# Nanobody variants against ribosomal RNA large subunit methyltransferase H

The binder covers a largely hydrophobic surface of ribosomal RNA large subunit methyltransferase H, where several helices meet an exposed loop. The helices present aliphatic side chains, a tyrosine and a few charged groups, while the loop offers both nonpolar surface and backbone for hydrogen bonding.

Target sequence: MKVAVGVIGRAKGAVGDAISEYETRTRRYFTFESAELKEVAYRGRGDAPRVRDEEGKRLLARVPAGCDIVALHETGKAWDSPKLAAYLSDLQVRASPGAAFLIGGAYGLSDEILSRATHLLSLGAFTLPHEVARLVLTEQLYRAGTILRGEPYHKGRE

Starting nanobody (VHH): QVQLQESGGGLVQPGGSLRLSCAASGFTFEPKVLYWVRQAPGEGREWVSVIVVFTNILYYADSVKGRFTIARDNVKNTLYLLMDSLKSDDTAVYYCAALVMDPETGALSAHWGQGTQVTVSS

Predicted structure:
Amino acid sequence: MKVAVGVIGRAKGAVGDAISEYETRTRRYFTFESAELKEVAYRGRGDAPRVRDEEGKRLLARVPAGCDIVALHETGKAWDSPKLAAYLSDLQVRASPGAAFLIGGAYGLSDEILSRATHLLSLGAFTLPHEVARLVLTEQLYRAGTILRGEPYHKGRE
Amino acid sequence: QVQLQESGGGLVQPGGSLRLSCAASGFTFEPKVLYWVRQAPGEGREWVSVIVVFTNILYYADSVKGRFTIARDNVKNTLYLLMDSLKSDDTAVYYCAALVMDPETGALSAHWGQGTQVTVSS
Repeated sequence: MKVAVGVIGRAKGAVGDAISEYETRTRRYFTFESAELKEVAYRGRGDAPRVRDEEGKRLLARVPAGCDIVALHETGKAWDSPKLAAYLSDLQVRASPGAAFLIGGAYGLSDEILSRATHLLSLGAFTLPHEVARLVLTEQLYRAGTILRGEPYHKGRE
Repeated sequence: QVQLQESGGGLVQPGGSLRLSCAASGFTFEPKVLYWVRQAPGEGREWVSVIVVFTNILYYADSVKGRFTIARDNVKNTLYLLMDSLKSDDTAVYYCAALVMDPETGALSAHWGQGTQVTVSS
């Protein structure tokens, strides 16, 4: 079972380092992979729909075959760590190929992604930088992993 | 229940400084992210500065880097935004925001203050 994260844009500096740390921790519990897809250049007023659609195609191309699509969106359900853990456990029990969590760029996710999504997930907040949303998601995946194995959650760097 | 209350806004000349405060009260919810968002007239909301609590990372929008500083006082449970070298483009309502986690359930929830007006005008 795969756990994939597809994101538009790159995380740099301290945020990027923290994402890498939590991705490493998450790999202890899941077959985990992430992909940073290039942003589409915005050409001016009225261009947002085109940018969303092109970025959406880039994201969808990286979704592994047969995986659930979990779209991060402000209208989605707020999942907690136990809910996320239960969801991932159910995928394993059903022998599902896995799940792909998708994070859009500055102009959001395409309508195609939102319509095809198995779930819309909210992190409980909006108006966050997408790099921070990615870090929060990755941390929540790690926490879900610790719940599934009954292991302690480790805060920050030690 | 987490409650957020902003203060410290006002009228200031270009090049001036302000310190915004956000008093947080509520329960033993675990903060994950603390941040400031602003909304200029006729514009959407945009994030300004962020503390990622569980990593202690400070993050700033490009438009405010080097001019604004986000800070937290855990004893007073207060979030600050220190704003220097203010420009007319910084005129907006500034909101304090928190993403918190219920330690019992792990549920994430967002909380917002009512906002404080910052006006930069000569």

All structures and binding effects here are computed predictions, and none is an experimental measurement. Numbering runs sequentially along each chain and follows no antibody scheme. Each mutant is built on and compared with the baseline, the best design up to that point.

## F54->Y + I57->W

With F54->Y + I57->W, predicted affinity is diminished versus the baseline. In CDR2, F54 nestles among target Y22, L135, V136 and E139, whereas tyrosine keeps only L135. W57 holds the isoleucine's contacts with target A14 and V15 and adds G13. Elsewhere, new hydrogen bonds form from the CDR3 backbone, but binder Y35 loses its bond to the backbone of target F126. The added hydroxyl may suit the mostly nonpolar site poorly, although the two mutations cannot be separated.

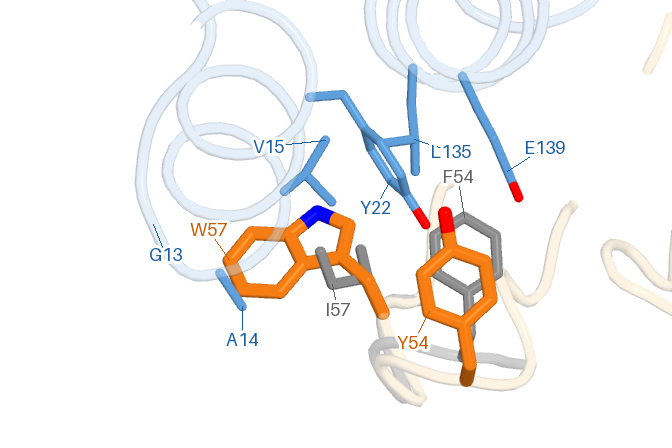
F54->Y + I57->W near target A14, V15, Y22 and L135, with the old binder laid onto the new pose, old side chains gray, new ones orange and target residues blue. Only one of the repeated predictions is pictured each time, with dashes for its possible hydrogen bonds; the text goes by what most predictions agree on, which may be fewer bonds.

## A110->L

In the presence of A110->L, modelled binding appears diminished. The backbone of A110, in CDR3, hydrogen-bonds to that of target G124, and leucine replaces this bond with simple packing. Binder Y35 and V37 also lose their hold on target F126 and T127, suggesting a disturbed fit along the loop.

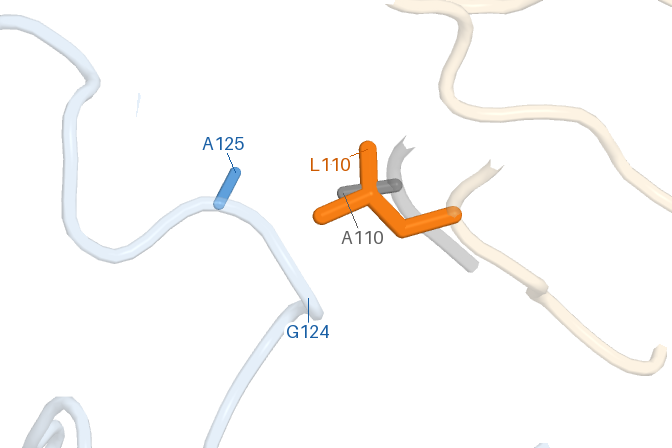
A110->L beside target G124 and A125.

## S109->T

S109->T renders the binder neither more nor less potent in the predictions. Serine and threonine both merely graze target G124, so the extra methyl group probably has little to engage. The baseline keeps serine.

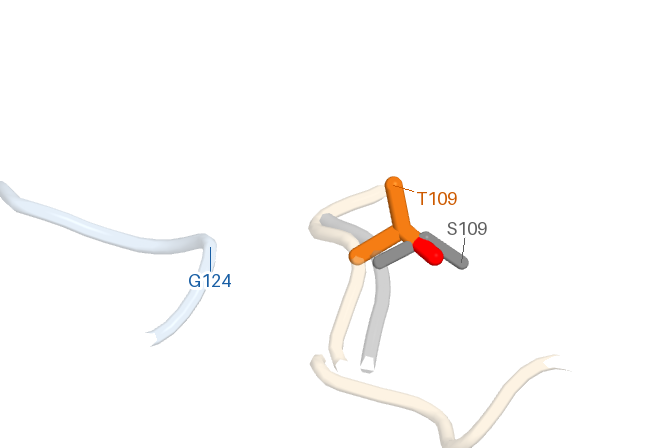
S109->T beside target G124.

## Y59->N

For the Y59->N mutant, predicted affinity stays level. Y59, in CDR2, lies against target V15 and P129 and hydrogen-bonds to E131. Asparagine gives up the packing but preserves the bond, which suggests that the polar interaction matters more than the ring. The mutation is not carried forward.

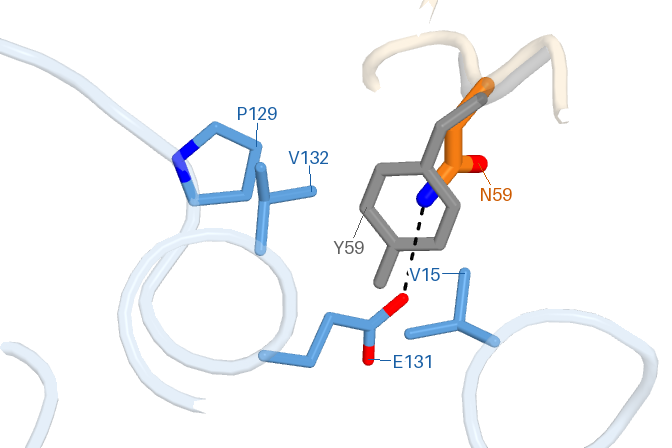
Y59->N with target V15, P129, E131 and V132.

## T55->M

With T55->M, computed affinity improves over the baseline. Threonine at this CDR2 position only brushes target A18, Y22 and L135, while methionine settles against A18 and Y22. Better nonpolar coverage of that helix is the likely reason. This mutant becomes the baseline.

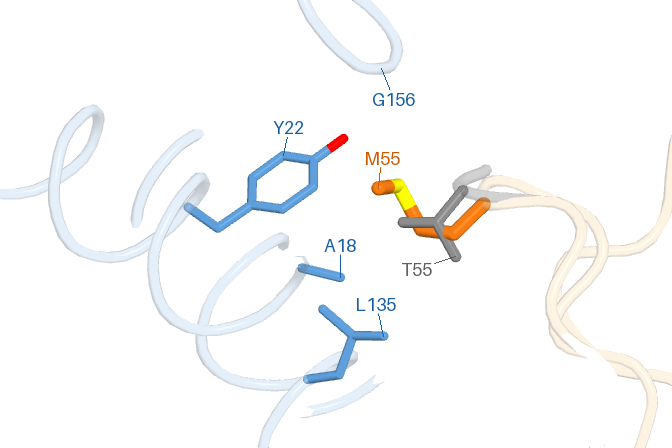
T55->M with target A18, Y22 and L135.

## Y35->W + Y59->K

In the presence of Y35->W + Y59->K, predicted binding appears unaffected. In CDR1, W35 keeps contact with target L128 and adds A125, but lacks the tyrosine's hydrogen bond to F126. K59 retains the packing at its position and turns the hydrogen bond with target E131 into a salt bridge. Binder A110 loses its backbone bond to target G124. Gains and losses may cancel, and neither mutation is kept.

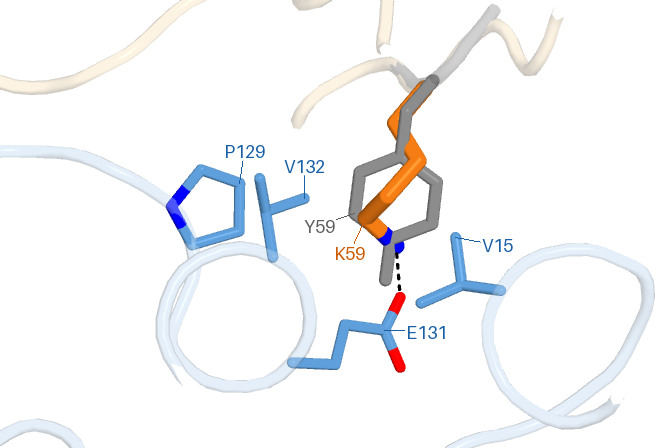
Y59->K with target V15, P129, E131 and V132.

## M55->V + G106->L

M55->V + G106->L is predicted to render the binder more potent. Valine preserves the methionine's contacts with target A18 and Y22. In CDR3, G106 only skims the surface, whereas leucine reaches target P82 and I147, though binder L108 slips off target L123. The new hydrophobic contact is a plausible source of the gain, but neither mutation is tested alone. Both enter the baseline.

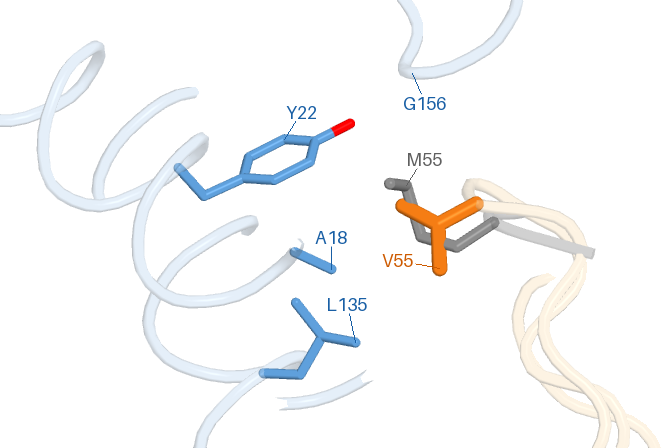
M55->V with target A18, Y22 and L135.

## I57->M

For the I57->M mutant, expected affinity falls. Both side chains rest on target A14 and V15, so the contacts do not explain the loss. The baseline retains isoleucine.

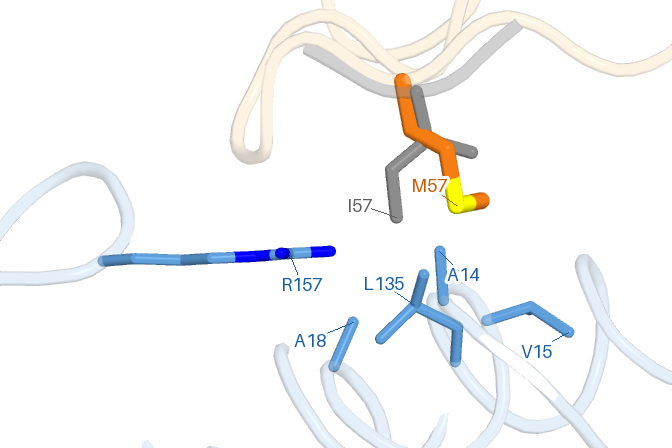
I57->M with target A14, V15 and A18.

## V52->F + Y59->L

With V52->F + Y59->L, predicted affinity is greatly diminished. F52 adds target L135 to the valine's contact with V132. L59, however, cannot hydrogen-bond to target E131 and makes only glancing contact where tyrosine fits closely. Binder V37 and W47 also part from target T127, and binder V50 from target P129. The missing polar group, crowding by the new ring, or both could be responsible.

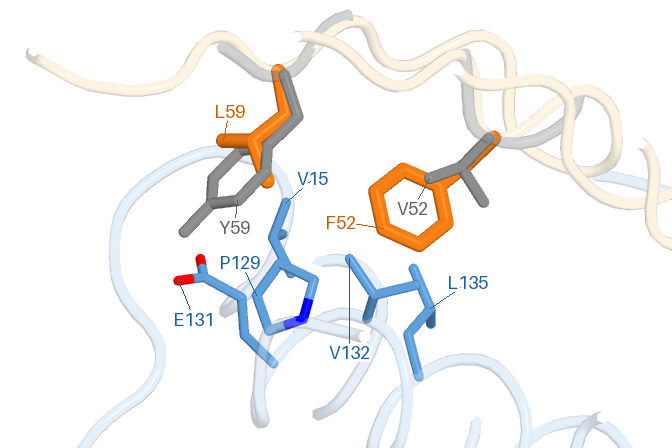
V52->F + Y59->L with target V15, E131, V132 and L135.

## L99->Y

In the presence of L99->Y, computed binding appears weaker. This CDR3 leucine sits against target A125, while tyrosine instead contacts L123 and hydrogen-bonds to its backbone. Framework contacts shift from target T127 to F126, and binder L108 leaves target Q140. The new bond apparently does not repay the rearrangement, and leucine stays.

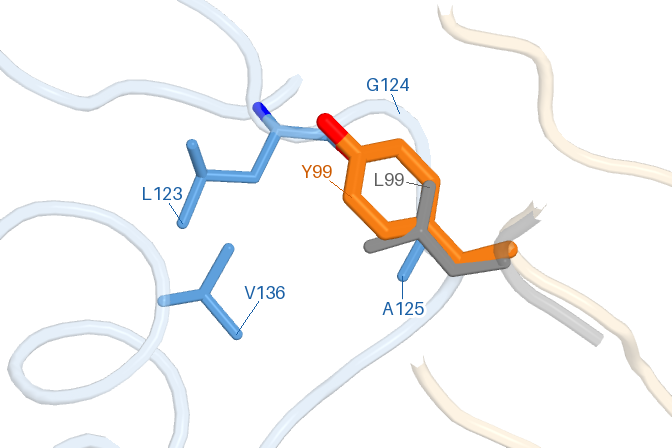
L99->Y with target L123, G124 and A125.

## A110->H

A110->H leaves the binder's predicted potency about the same and is not adopted. Contact moves from target A125 to G124, while binder W112 picks up target A125, perhaps in compensation. As with leucine here, binder Y35 and V37 lose their links to target F126 and T127. Neither those losses nor bulk alone therefore seems enough to explain the leucine result, although the baselines differ.

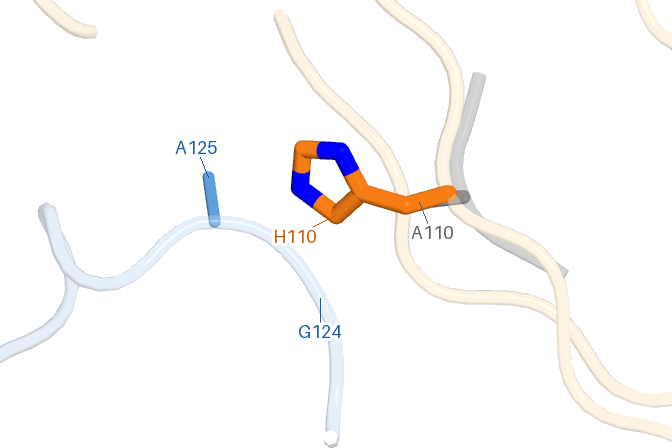
A110->H beside target G124 and A125.

## F54->D + L108->D

For the F54->D + L108->D mutant, modelled affinity falls sharply. D54 abandons the phenylalanine's packing and scarcely reaches target Y22. D108 trades nonpolar contact with target Q140 for a hydrogen bond and forms a salt bridge with R143, but also lies near the negatively charged E139. An emptied hydrophobic site and charge repulsion probably outweigh the new polar bonds, though each mutation's share is unknown.

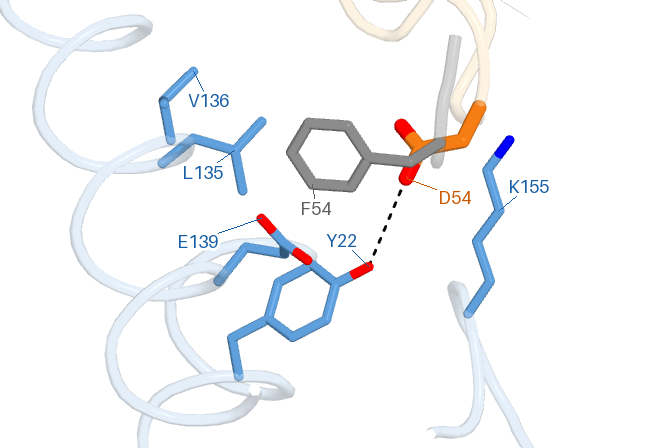
F54->D with target Y22, L135, V136 and E139.

## F54->Y + L106->M

With F54->Y + L106->M, predicted affinity drops far below the baseline. Y54 keeps target Y22 and E139 but loses the aliphatic L135 and V136. M106 gives up target P82 and I147 for faint contact with S81 and R143, and binder V55 separates from target Y22. Hydrophobic packing thus erodes in both CDR2 and CDR3, which may explain the size of the loss.

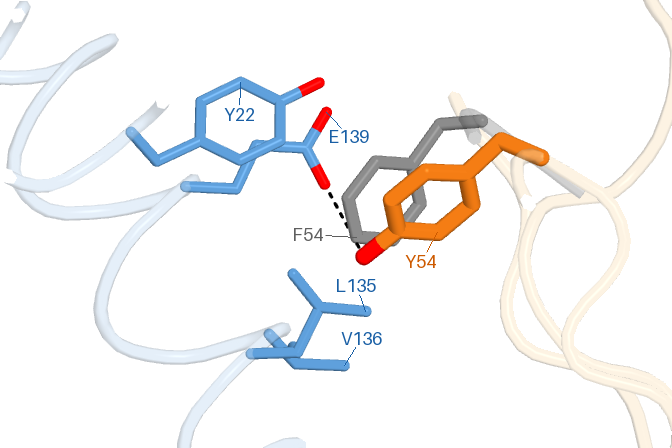
F54->Y with target Y22, L135, V136 and E139.

## V50->F + L99->M

In the presence of V50->F + L99->M, computed binding appears severely diminished. F50 keeps target P129 and adds V132, while M99 contacts target F126 and L128 in place of A125. Binder Y35 loses its hydrogen bond, and binder V37 and W47 lose target T127. The new side chains may unseat the target loop, though neither can be blamed individually.

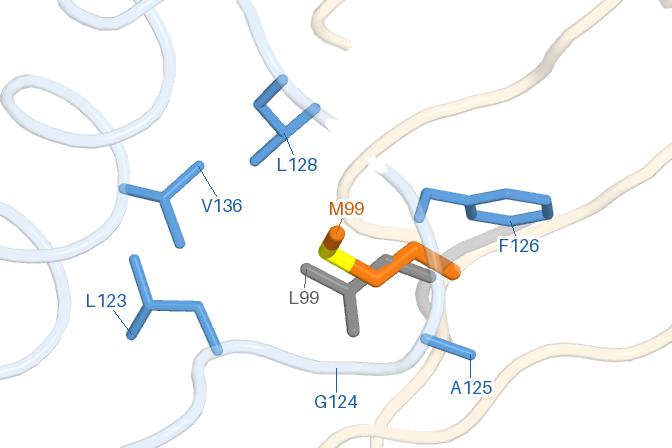
L99->M with target A125, F126 and L128.

## K32->I + A110->G

K32->I + A110->G renders the binder more potent in the predictions. K32, in CDR1, forms a salt bridge with target E139 but also sits near the positively charged R143. Isoleucine makes no lasting target contact, removing attraction and repulsion together. G110 gives up the alanine's contact with target A125 and forms a backbone hydrogen bond with G124. Relief of repulsion and a closer backbone fit may each contribute, and both mutations are kept.

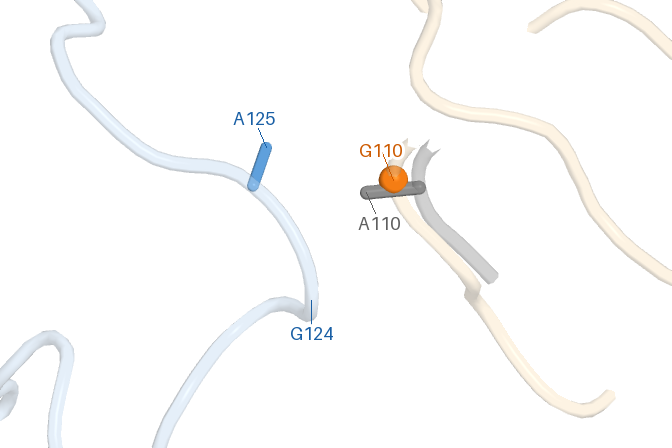
A110->G beside target G124 and A125.

## K32->I + T55->V + G106->L + A110->G

The best design overall combines these mutations. Its predicted binding is far better than that of the starting nanobody, and its interface is modelled with confidence.

Final sequence: QVQLQESGGGLVQPGGSLRLSCAASGFTFEPIVLYWVRQAPGEGREWVSVIVVFVNILYYADSVKGRFTIARDNVKNTLYLLMDSLKSDDTAVYYCAALVMDPETLALSGHWGQGTQVTVSS

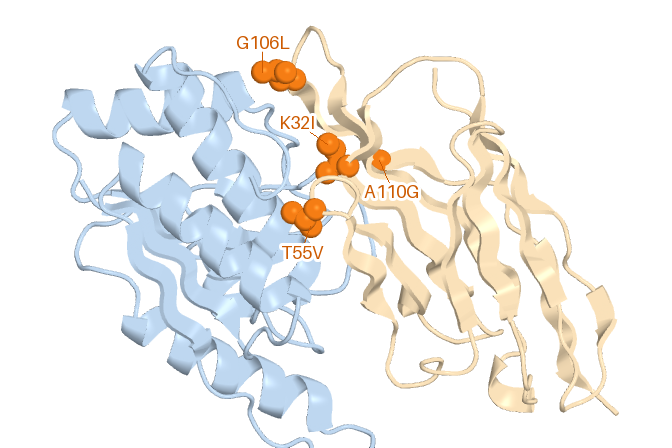
The whole final complex, with the target pale blue, the binder pale orange and side chains that differ from the start as orange spheres.

## What the target wants from a binder

On the helices, the predictions favor well-fitted hydrophobic side chains. Binder F54 spans target Y22, L135, V136 and E139, and every mutant replacing it fares worse, though always alongside a second mutation. Valine or methionine at binder position 55 covers target A18 and Y22, and isoleucine is preferred to methionine at binder position 57. Leucine at binder position 106, near target P82, is supported by paired mutations.

Along the target loop, the favored arrangement has binder Y35 and G110 bonded to the backbone, L99 beside target G124 and A125, and framework V37 and W47 against target T127. Binder position 59 appears to need a polar partner for target E131, with tyrosine, asparagine and lysine all tolerated. The salt bridge from binder position 32 appears dispensable.

The predictions disfavor tyrosine at binder position 99 and leucine at 110. On paired evidence, they also disfavor phenylalanine at 50 or 52, aspartate at 54 and 108, and tyrosine at 54. A larger side chain that gains a local contact often costs others, so each mutation is best judged across the whole interface.